# Designing a helical minibinder against a J domain-containing protein

The site on this J domain-containing protein from Desulfobacca acetoxidans posed a problem of shape and solvation. Its helices displayed leucines, alanines and a tryptophan among histidines and charged side chains, so a binder had to cover nonpolar surface without stranding polar groups away from water.

Target sequence: MPWFECIDCGEEFWREEDERWKVRCYDCWRARKEAEQAEKQWEASELRRLQEEVKRLYQTIGAHQTIIEGLRYHLTFLIFAAHPDRNGDDPRATEATKWLLEARDLLKGGTV

Starting binder: SEEERERLIERVVEELVEFSGGKLSEEEKEEFRQFFRQIASVASSKAQLYWLLAIASKIAKAYIMIKEILESQ

Folding the sequences together gives this model.
Amino acid sequence: MPWFECIDCGEEFWREEDERWKVRCYDCWRARKEAEQAEKQWEASELRRLQEEVKRLYQTIGAHQTIIEGLRYHLTFLIFAAHPDRNGDDPRATEATKWLLEARDLLKGGTV
Amino acid sequence: SEEERERLIERVVEELVEFSGGKLSEEEKEEFRQFFRQIASVASSKAQLYWLLAIASKIAKAYIMIKEILESQ
């Protein structure tokens, strides 16, 4: 048997009779290898794109958490500063404490 | 939109000026604007924006009252 038929294009190609694993002509084999390499390159680029997207999401979450922690810090400090133990019975201290406790409750109830 | 956020921040600052009886300096007004802008910048929805600014407004009002207490001592 001098020639074998390519499984992809049907063109005759030569191989040794014991090389049964060669089912494609060189051109189709090369095209298949190039396609496999292009697919690997596309997959690698898609992975990098997704990794960058995840990184951006973590940075956004981090900024949100920083603001929330800053609000908690200010609330804690101001509640301490306004407490009647340090300001006596001053009604402004009582009202400031009321506003701060309302803000604290809002922060607890609606965090994202 | 950014224009809607700025309009809302200006309304909150105007509310603080009224709360203070007009006693906020231009420097204090600008400090509050920057404070509200920082907080608004992390809002991901309109509902979250209102929620964050409501919290920030209450903190700002309490700060103004505490400052007046300390200055009167």

Every structure and outcome here was computed, and none was measured.

The 73-residue binder initially met the target through its second and third helices. Each mutant was made from, and compared with, the best design so far, and its mutations were carried forward only if it improved on that design.

## A62W+I66L

A62W+I66L in the binder was predicted to weaken binding. In helix 3, Ala62 had rested against target Ala96 and Leu100, and Ile66 against target Leu78, Ala82 and Ala96. The mutant could not be placed reliably. Tryptophan may have been too large for an alanine's space, but neither mutation was tested alone.

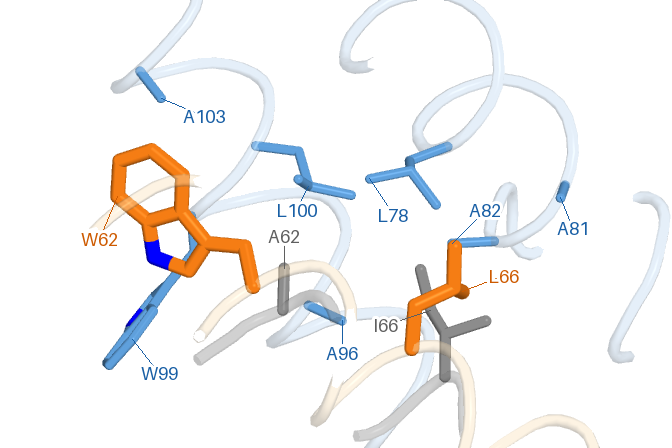
A62W+I66L near target Leu78, Ala96 and Leu100, with old side chains gray, new ones orange and target residues blue. In every panel, a dashed line is a polar contact in that particular model; the description keeps to bonds found in a majority of the models.

## I55F

On this prediction, I55F would make binding weaker. Ile55, in helix 3, had lain against target Leu106 and Leu107, and no dependable complex emerged without it. Phenylalanine is also hydrophobic, which suggested that shape mattered here.

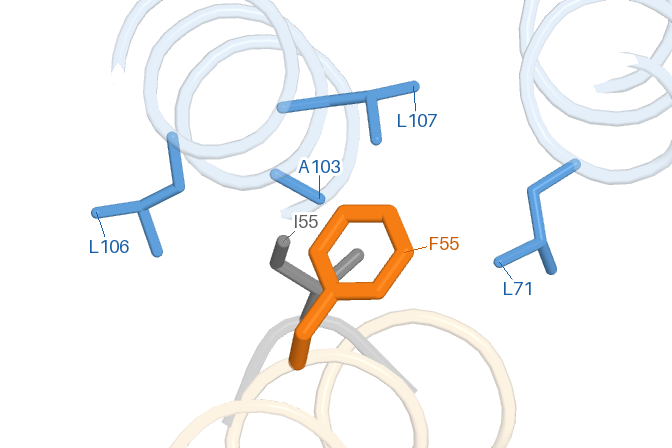
I55F beside target Leu71, Leu106 and Leu107.

## I55Y+K58Y+A62M

With I55Y+K58Y+A62M, the binder was expected to bind less avidly. Lys58 had run alongside target Trp99, Ala103 and Leu106 and formed a salt bridge with Glu102, which tyrosine cannot make. The new arrangement was uncertain, and crowding at 55 or 62 could also have contributed.

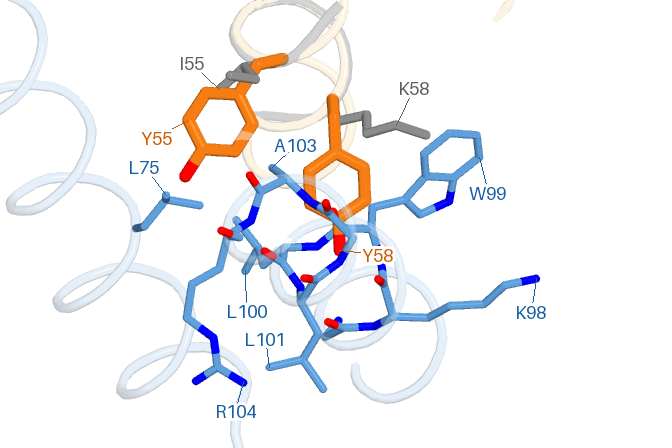
I55Y and K58Y, overlaid on the earlier pose, near target Trp99, Glu102 and Ala103.

## I39L+A62K

Mutant I39L+A62K had lower predicted affinity than the best design so far. Ile39, in helix 2, had touched target Leu71. No trustworthy pose remained, although burying a lysine's charge beside target Ala96 and Leu100 would plausibly be costly.

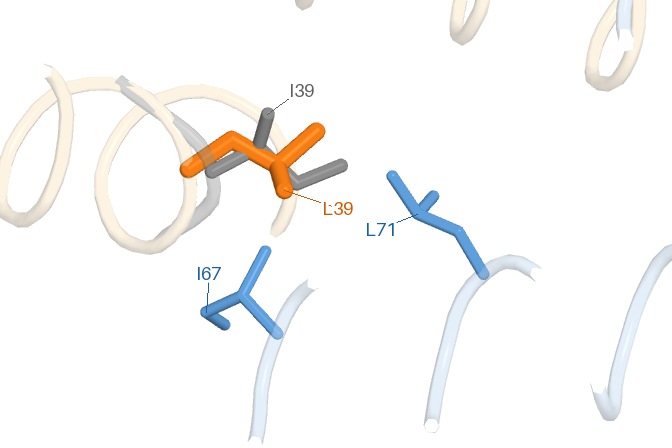
I39L, overlaid on the earlier pose, beside target Ile67 and Leu71.

## L52M

L52M in the binder weakened modelled binding. Leu52, in helix 3, had only grazed target Ile68 and Leu71, yet the mutant had no well-defined placement. Such light contacts did not explain the loss.

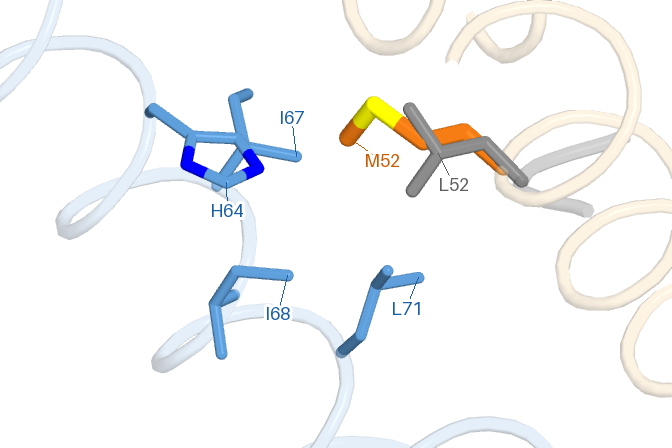
L52M near target Ile68 and Leu71.

## W51G+A62R+M65Y

By this prediction, W51G+A62R+M65Y would loosen binding. Trp51 had covered target Ile68, Leu106, Leu107 and Gly110 and hydrogen-bonded to the Leu106 backbone, while Met65 had met target Arg92, Glu95 and Ala96. The new contacts were unresolved. Glycine may have destabilized the helix, or the larger residues may have crowded the interface.

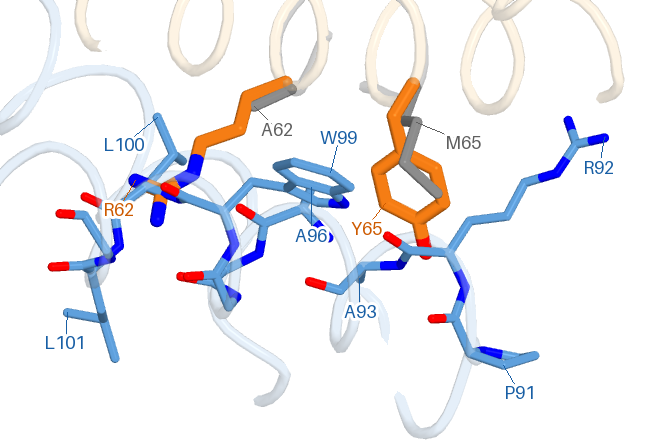
A62R and M65Y, overlaid on the earlier pose, near target Arg92, Ala96 and Leu100.

## I66F+L70R

With I66F+L70R, the binder was predicted to bind far more avidly, and both mutations were kept. Phe66 retained target Leu78 and Ala82 and exchanged Ala96 for Ala81, while neither residue at 70 made a persistent contact.

Elsewhere, binder Ile55 reached target Leu71, and target His74 gained a contact from Ile59 and a hydrogen bond from Tyr63 of the binder. Ala62 lost target Ala96. Helix 3 may have settled differently along the site, though neither mutation could be credited alone.

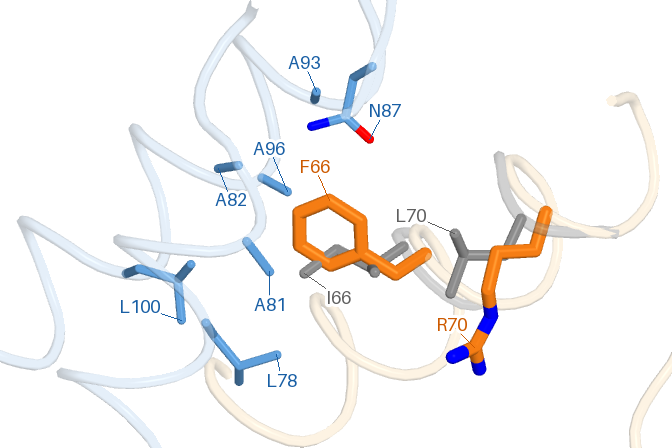
I66F+L70R near target Leu78, Ala81, Ala82 and Asn87.

## M65L

Mutant M65L had lower computed affinity than the new best design. Leucine kept target Arg92 and Ala96 but traded Trp99 for Glu95. Although Ala62 regained target Ala96, Ile55 and Ile59 both lost target Leu71, and Ile59 also lost target His74. These distant losses may have outweighed any local gain.

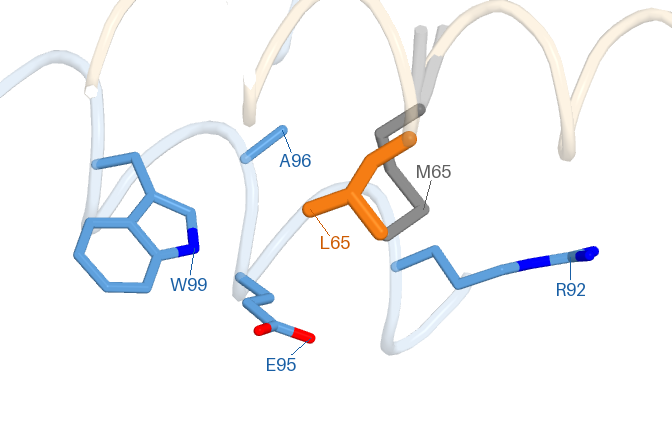
M65L among target Arg92, Glu95, Ala96 and Trp99.

## I55E

I55E in the binder greatly weakened predicted binding. Ile55 had by now nestled among target Leu71, Leu106 and Leu107, and the mutant found no convincing fit. Leucines cannot replace the water around a carboxylate, which probably added to the cost of losing isoleucine's shape.

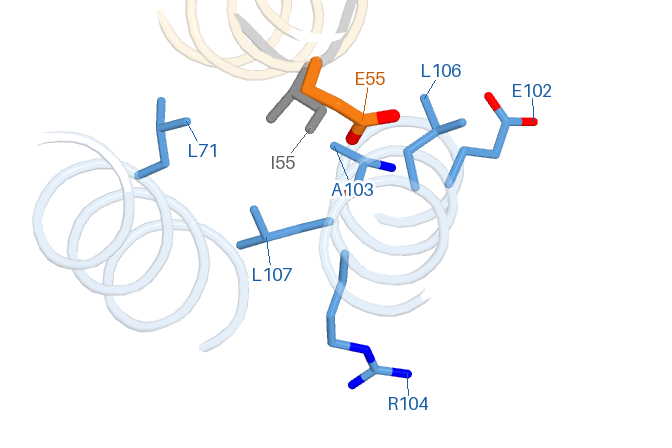
I55E, overlaid on the earlier pose, near target Leu71, Leu106 and Leu107.

## I59Y

On this prediction, I59Y would make binding much weaker. Ile59, midway along helix 3, had fitted against target Leu71, His74 and Leu75. No reliable complex was obtained, perhaps because the long phenolic side chain lacked room.

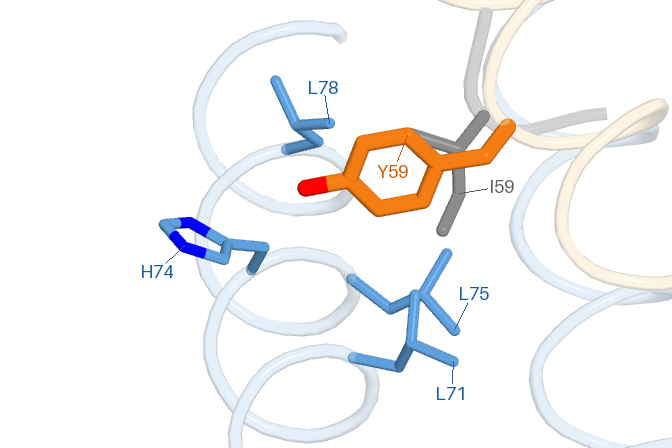
I59Y beside target Leu71, His74 and Leu75.

## V42T+L52V

With V42T+L52V, the binder was expected to bind far less avidly. Val42, in helix 2, had contacted target Ala63, His64 and Ile67. Threonine replaced one of its methyl groups with a hydroxyl, while valine shortened residue 52 and suits helices less well. With the pose uncertain, either change could have been responsible.

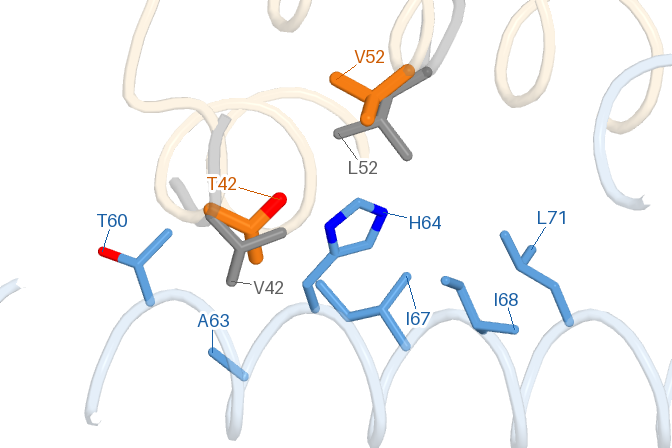
V42T+L52V near target His64, Ile67 and Ile68.

## I59L+K61R+Y63F

Mutant I59L+K61R+Y63F showed far lower predicted affinity. Phenylalanine lacked the hydroxyl for Tyr63's hydrogen bond to target His74, leucine moved the branch point at 59, and arginine replaced a lysine lying on target Trp99. Each change looked conservative, yet together they left no credible placement.

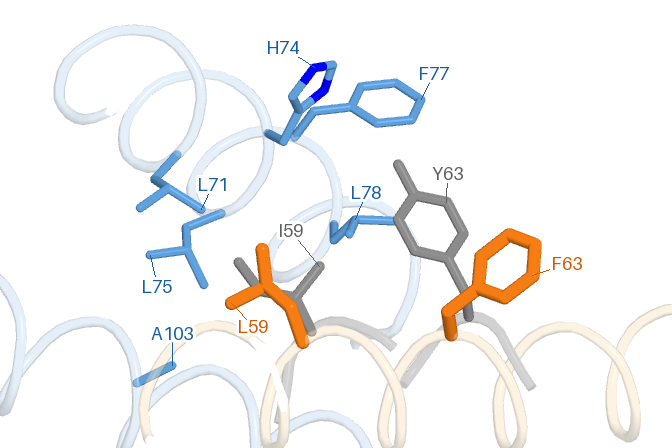
I59L and Y63F near target His74, Leu75 and Leu78.

## I55L+K58R+K61R

I55L+K58R+K61R in the binder sharply weakened computed binding. Both lysines had contacted target Trp99, and Ile55 had faced the target's leucines. The mutant could not be positioned with confidence. Since charge was preserved, altered side-chain geometry was the likelier cause.

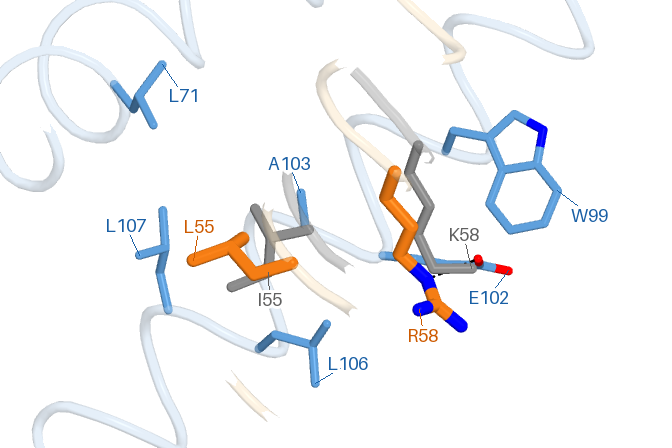
I55L and K58R near target Trp99, Glu102 and Leu106.

## I39Q

On this prediction, I39Q would make binding stronger, and it joined I66F+L70R in the best design so far. Ile39 had touched target Ile67 and Leu71, whereas Gln39 touched only Leu71. Glutamine can pack through its methylene groups while leaving its amide in water, but the contacts alone did not explain the gain.

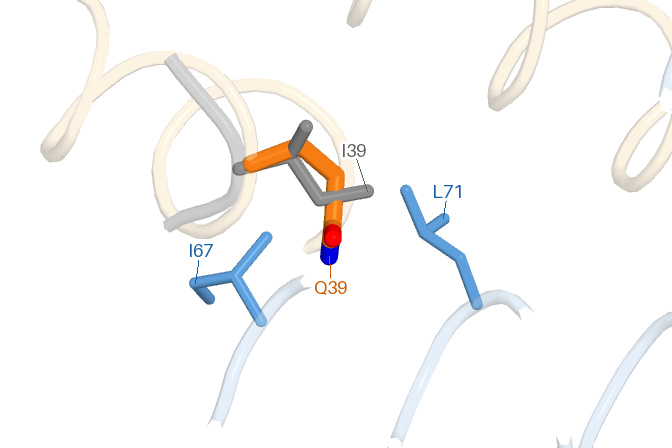
I39Q beside target Ile67 and Leu71.

## W51A+M65L+F66I

With W51A+M65L+F66I, the binder was predicted to bind more avidly, and all three mutations were carried forward. Ala51 kept only target Thr111, giving up tryptophan's broad packing and hydrogen bond, while binder Leu52 and Ile55 gained target Val112. Leu65 again traded target Trp99 for Glu95. The restored Ile66 met target Leu78, Ala81, Ala82 and Ala96.

Binder Ala62 regained target Ala96, but Tyr63 lost target His74 and Ile59 lost target Leu71. Removing the indole may have made room for the target's terminal loop. Because M65L had been unfavorable alone, its effect either depended on context or was outweighed here.

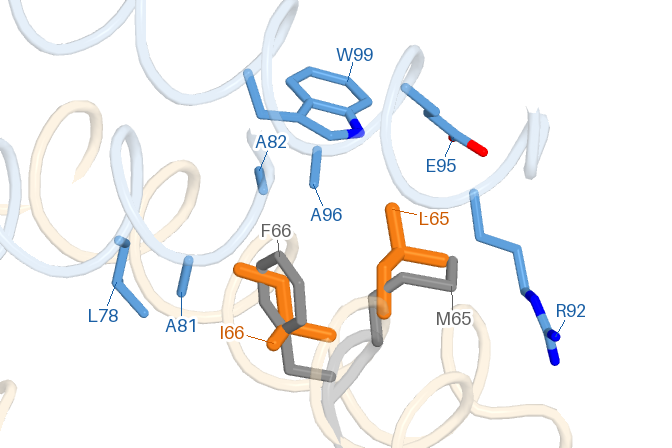
M65L and F66I near target Leu78, Ala82, Arg92 and Ala96.

## L65P

Mutant L65P had far lower modelled affinity than the best design so far. Proline still touched target Arg92, Glu95 and Ala96, and binder Glu68 gained target Arg92. However, Phe35 lost target His74, and Ile55 lost target Leu71 and Val112. Proline cannot donate a backbone hydrogen bond and probably distorted helix 3.

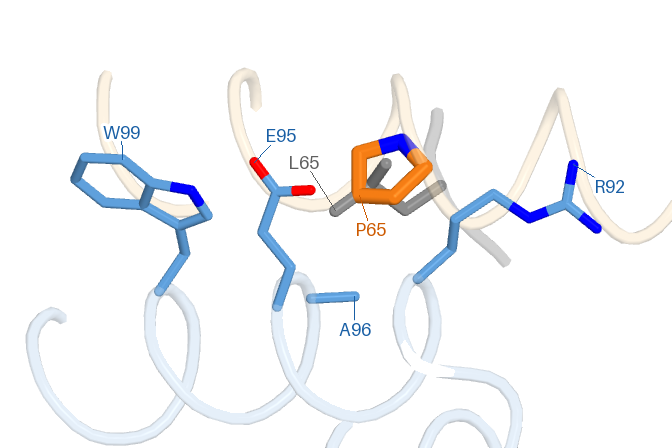
L65P beside target Arg92, Glu95 and Ala96.

## L52A+A54S+R70L

L52A+A54S+R70L in the binder was predicted to weaken binding severely. Arg70 had by this stage formed hydrogen bonds to target Asn87 and the Ala81 backbone, which a leucine side chain cannot supply. Leu52 had contacted target Val112, and Ala54 had brushed target Leu106. No secure pose survived, and the three effects could not be separated.

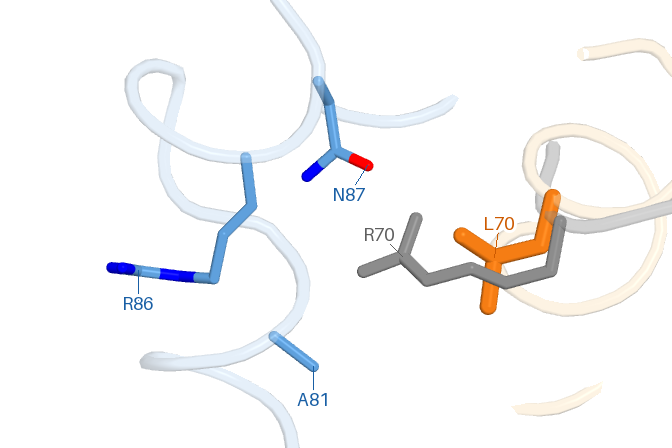
R70L, overlaid on the earlier pose, near target Ala81, Arg86 and Asn87.

## Q48E

By this prediction, Q48E would leave binding about the same, so Gln48 stayed in helix 3. Both side chains hydrogen-bonded to target His64. Glu48 picked up target Val112 as Ile55 released it, apparently an even exchange.

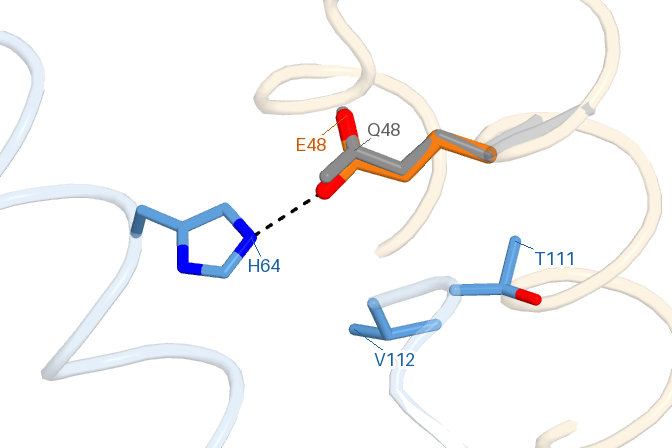
Q48E near target His64 and Val112.

## E15K+Q39I+L65K

With E15K+Q39I+L65K, the binder was expected to bind much less avidly. Glu15, in helix 1, had made no lasting target contact. Q39I undid an earlier gain, and Lys65 may have been repelled by target Arg92, but the complex was too uncertain to show this.

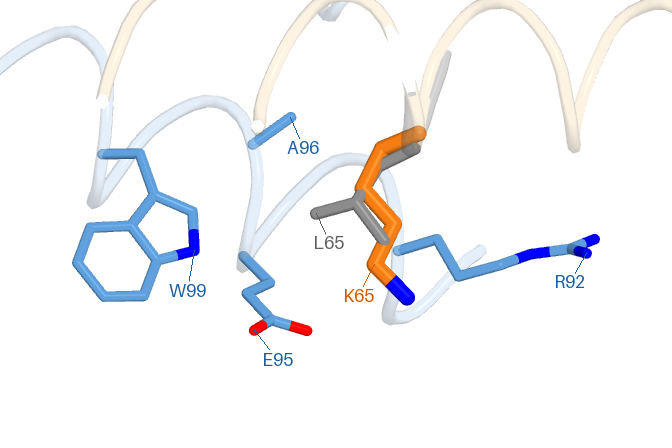
L65K, overlaid on the earlier pose, near target Arg92 and Glu95.

## The resulting design

The best design overall was I39Q+W51A+M65L+L70R, with position 66 back at isoleucine. It was predicted to bind far better than the starting design, through a confidently modelled interface.

Final binder: SEEERERLIERVVEELVEFSGGKLSEEEKEEFRQFFRQQASVASSKAQLYALLAIASKIAKAYILIKEIRESQ

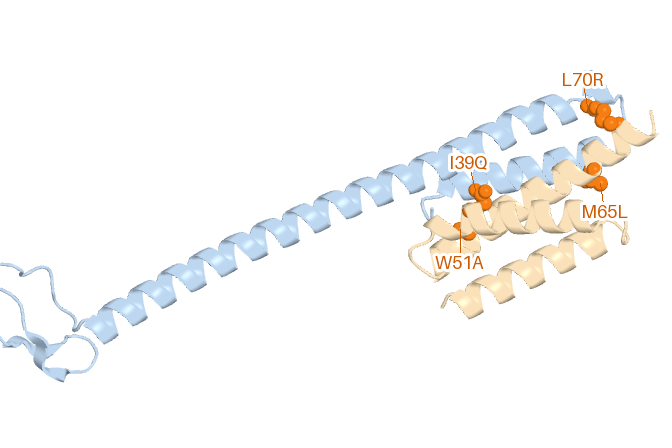
The final complex, with the target pale blue, the binder pale orange and side chains that differ from the start as orange spheres.

## What this target wants from a binder

The predictions favored a closely fitted nonpolar stripe on helix 3. Ile55 met target Leu71, Leu106, Leu107 and Val112, Ile59 met target His74 and Leu75, and the small Ala62 faced target Ala96 and Leu100. Position 66 covered target Leu78, Ala81 and Ala82, with either isoleucine or phenylalanine in improved designs. Leu65 and Ile69 extended the stripe to target Arg92, while Gln39 and Val42 supported it from helix 2. Position 51 did not need tryptophan in the final context.

Around this core, the favored design paired Lys58 with target Glu102, laid Lys58 and Lys61 against target Trp99, and hydrogen-bonded Arg70 to target Ala81 and Asn87. Either glutamine or glutamate at 48 served target His64.

The predictions disfavored phenylalanine or glutamate at 55, tyrosine at 59, methionine at 52 and proline at 65. Large residues at 62 and arginines at 58 and 61 also accompanied losses, though only in combination with other mutations, so the case against them was less certain.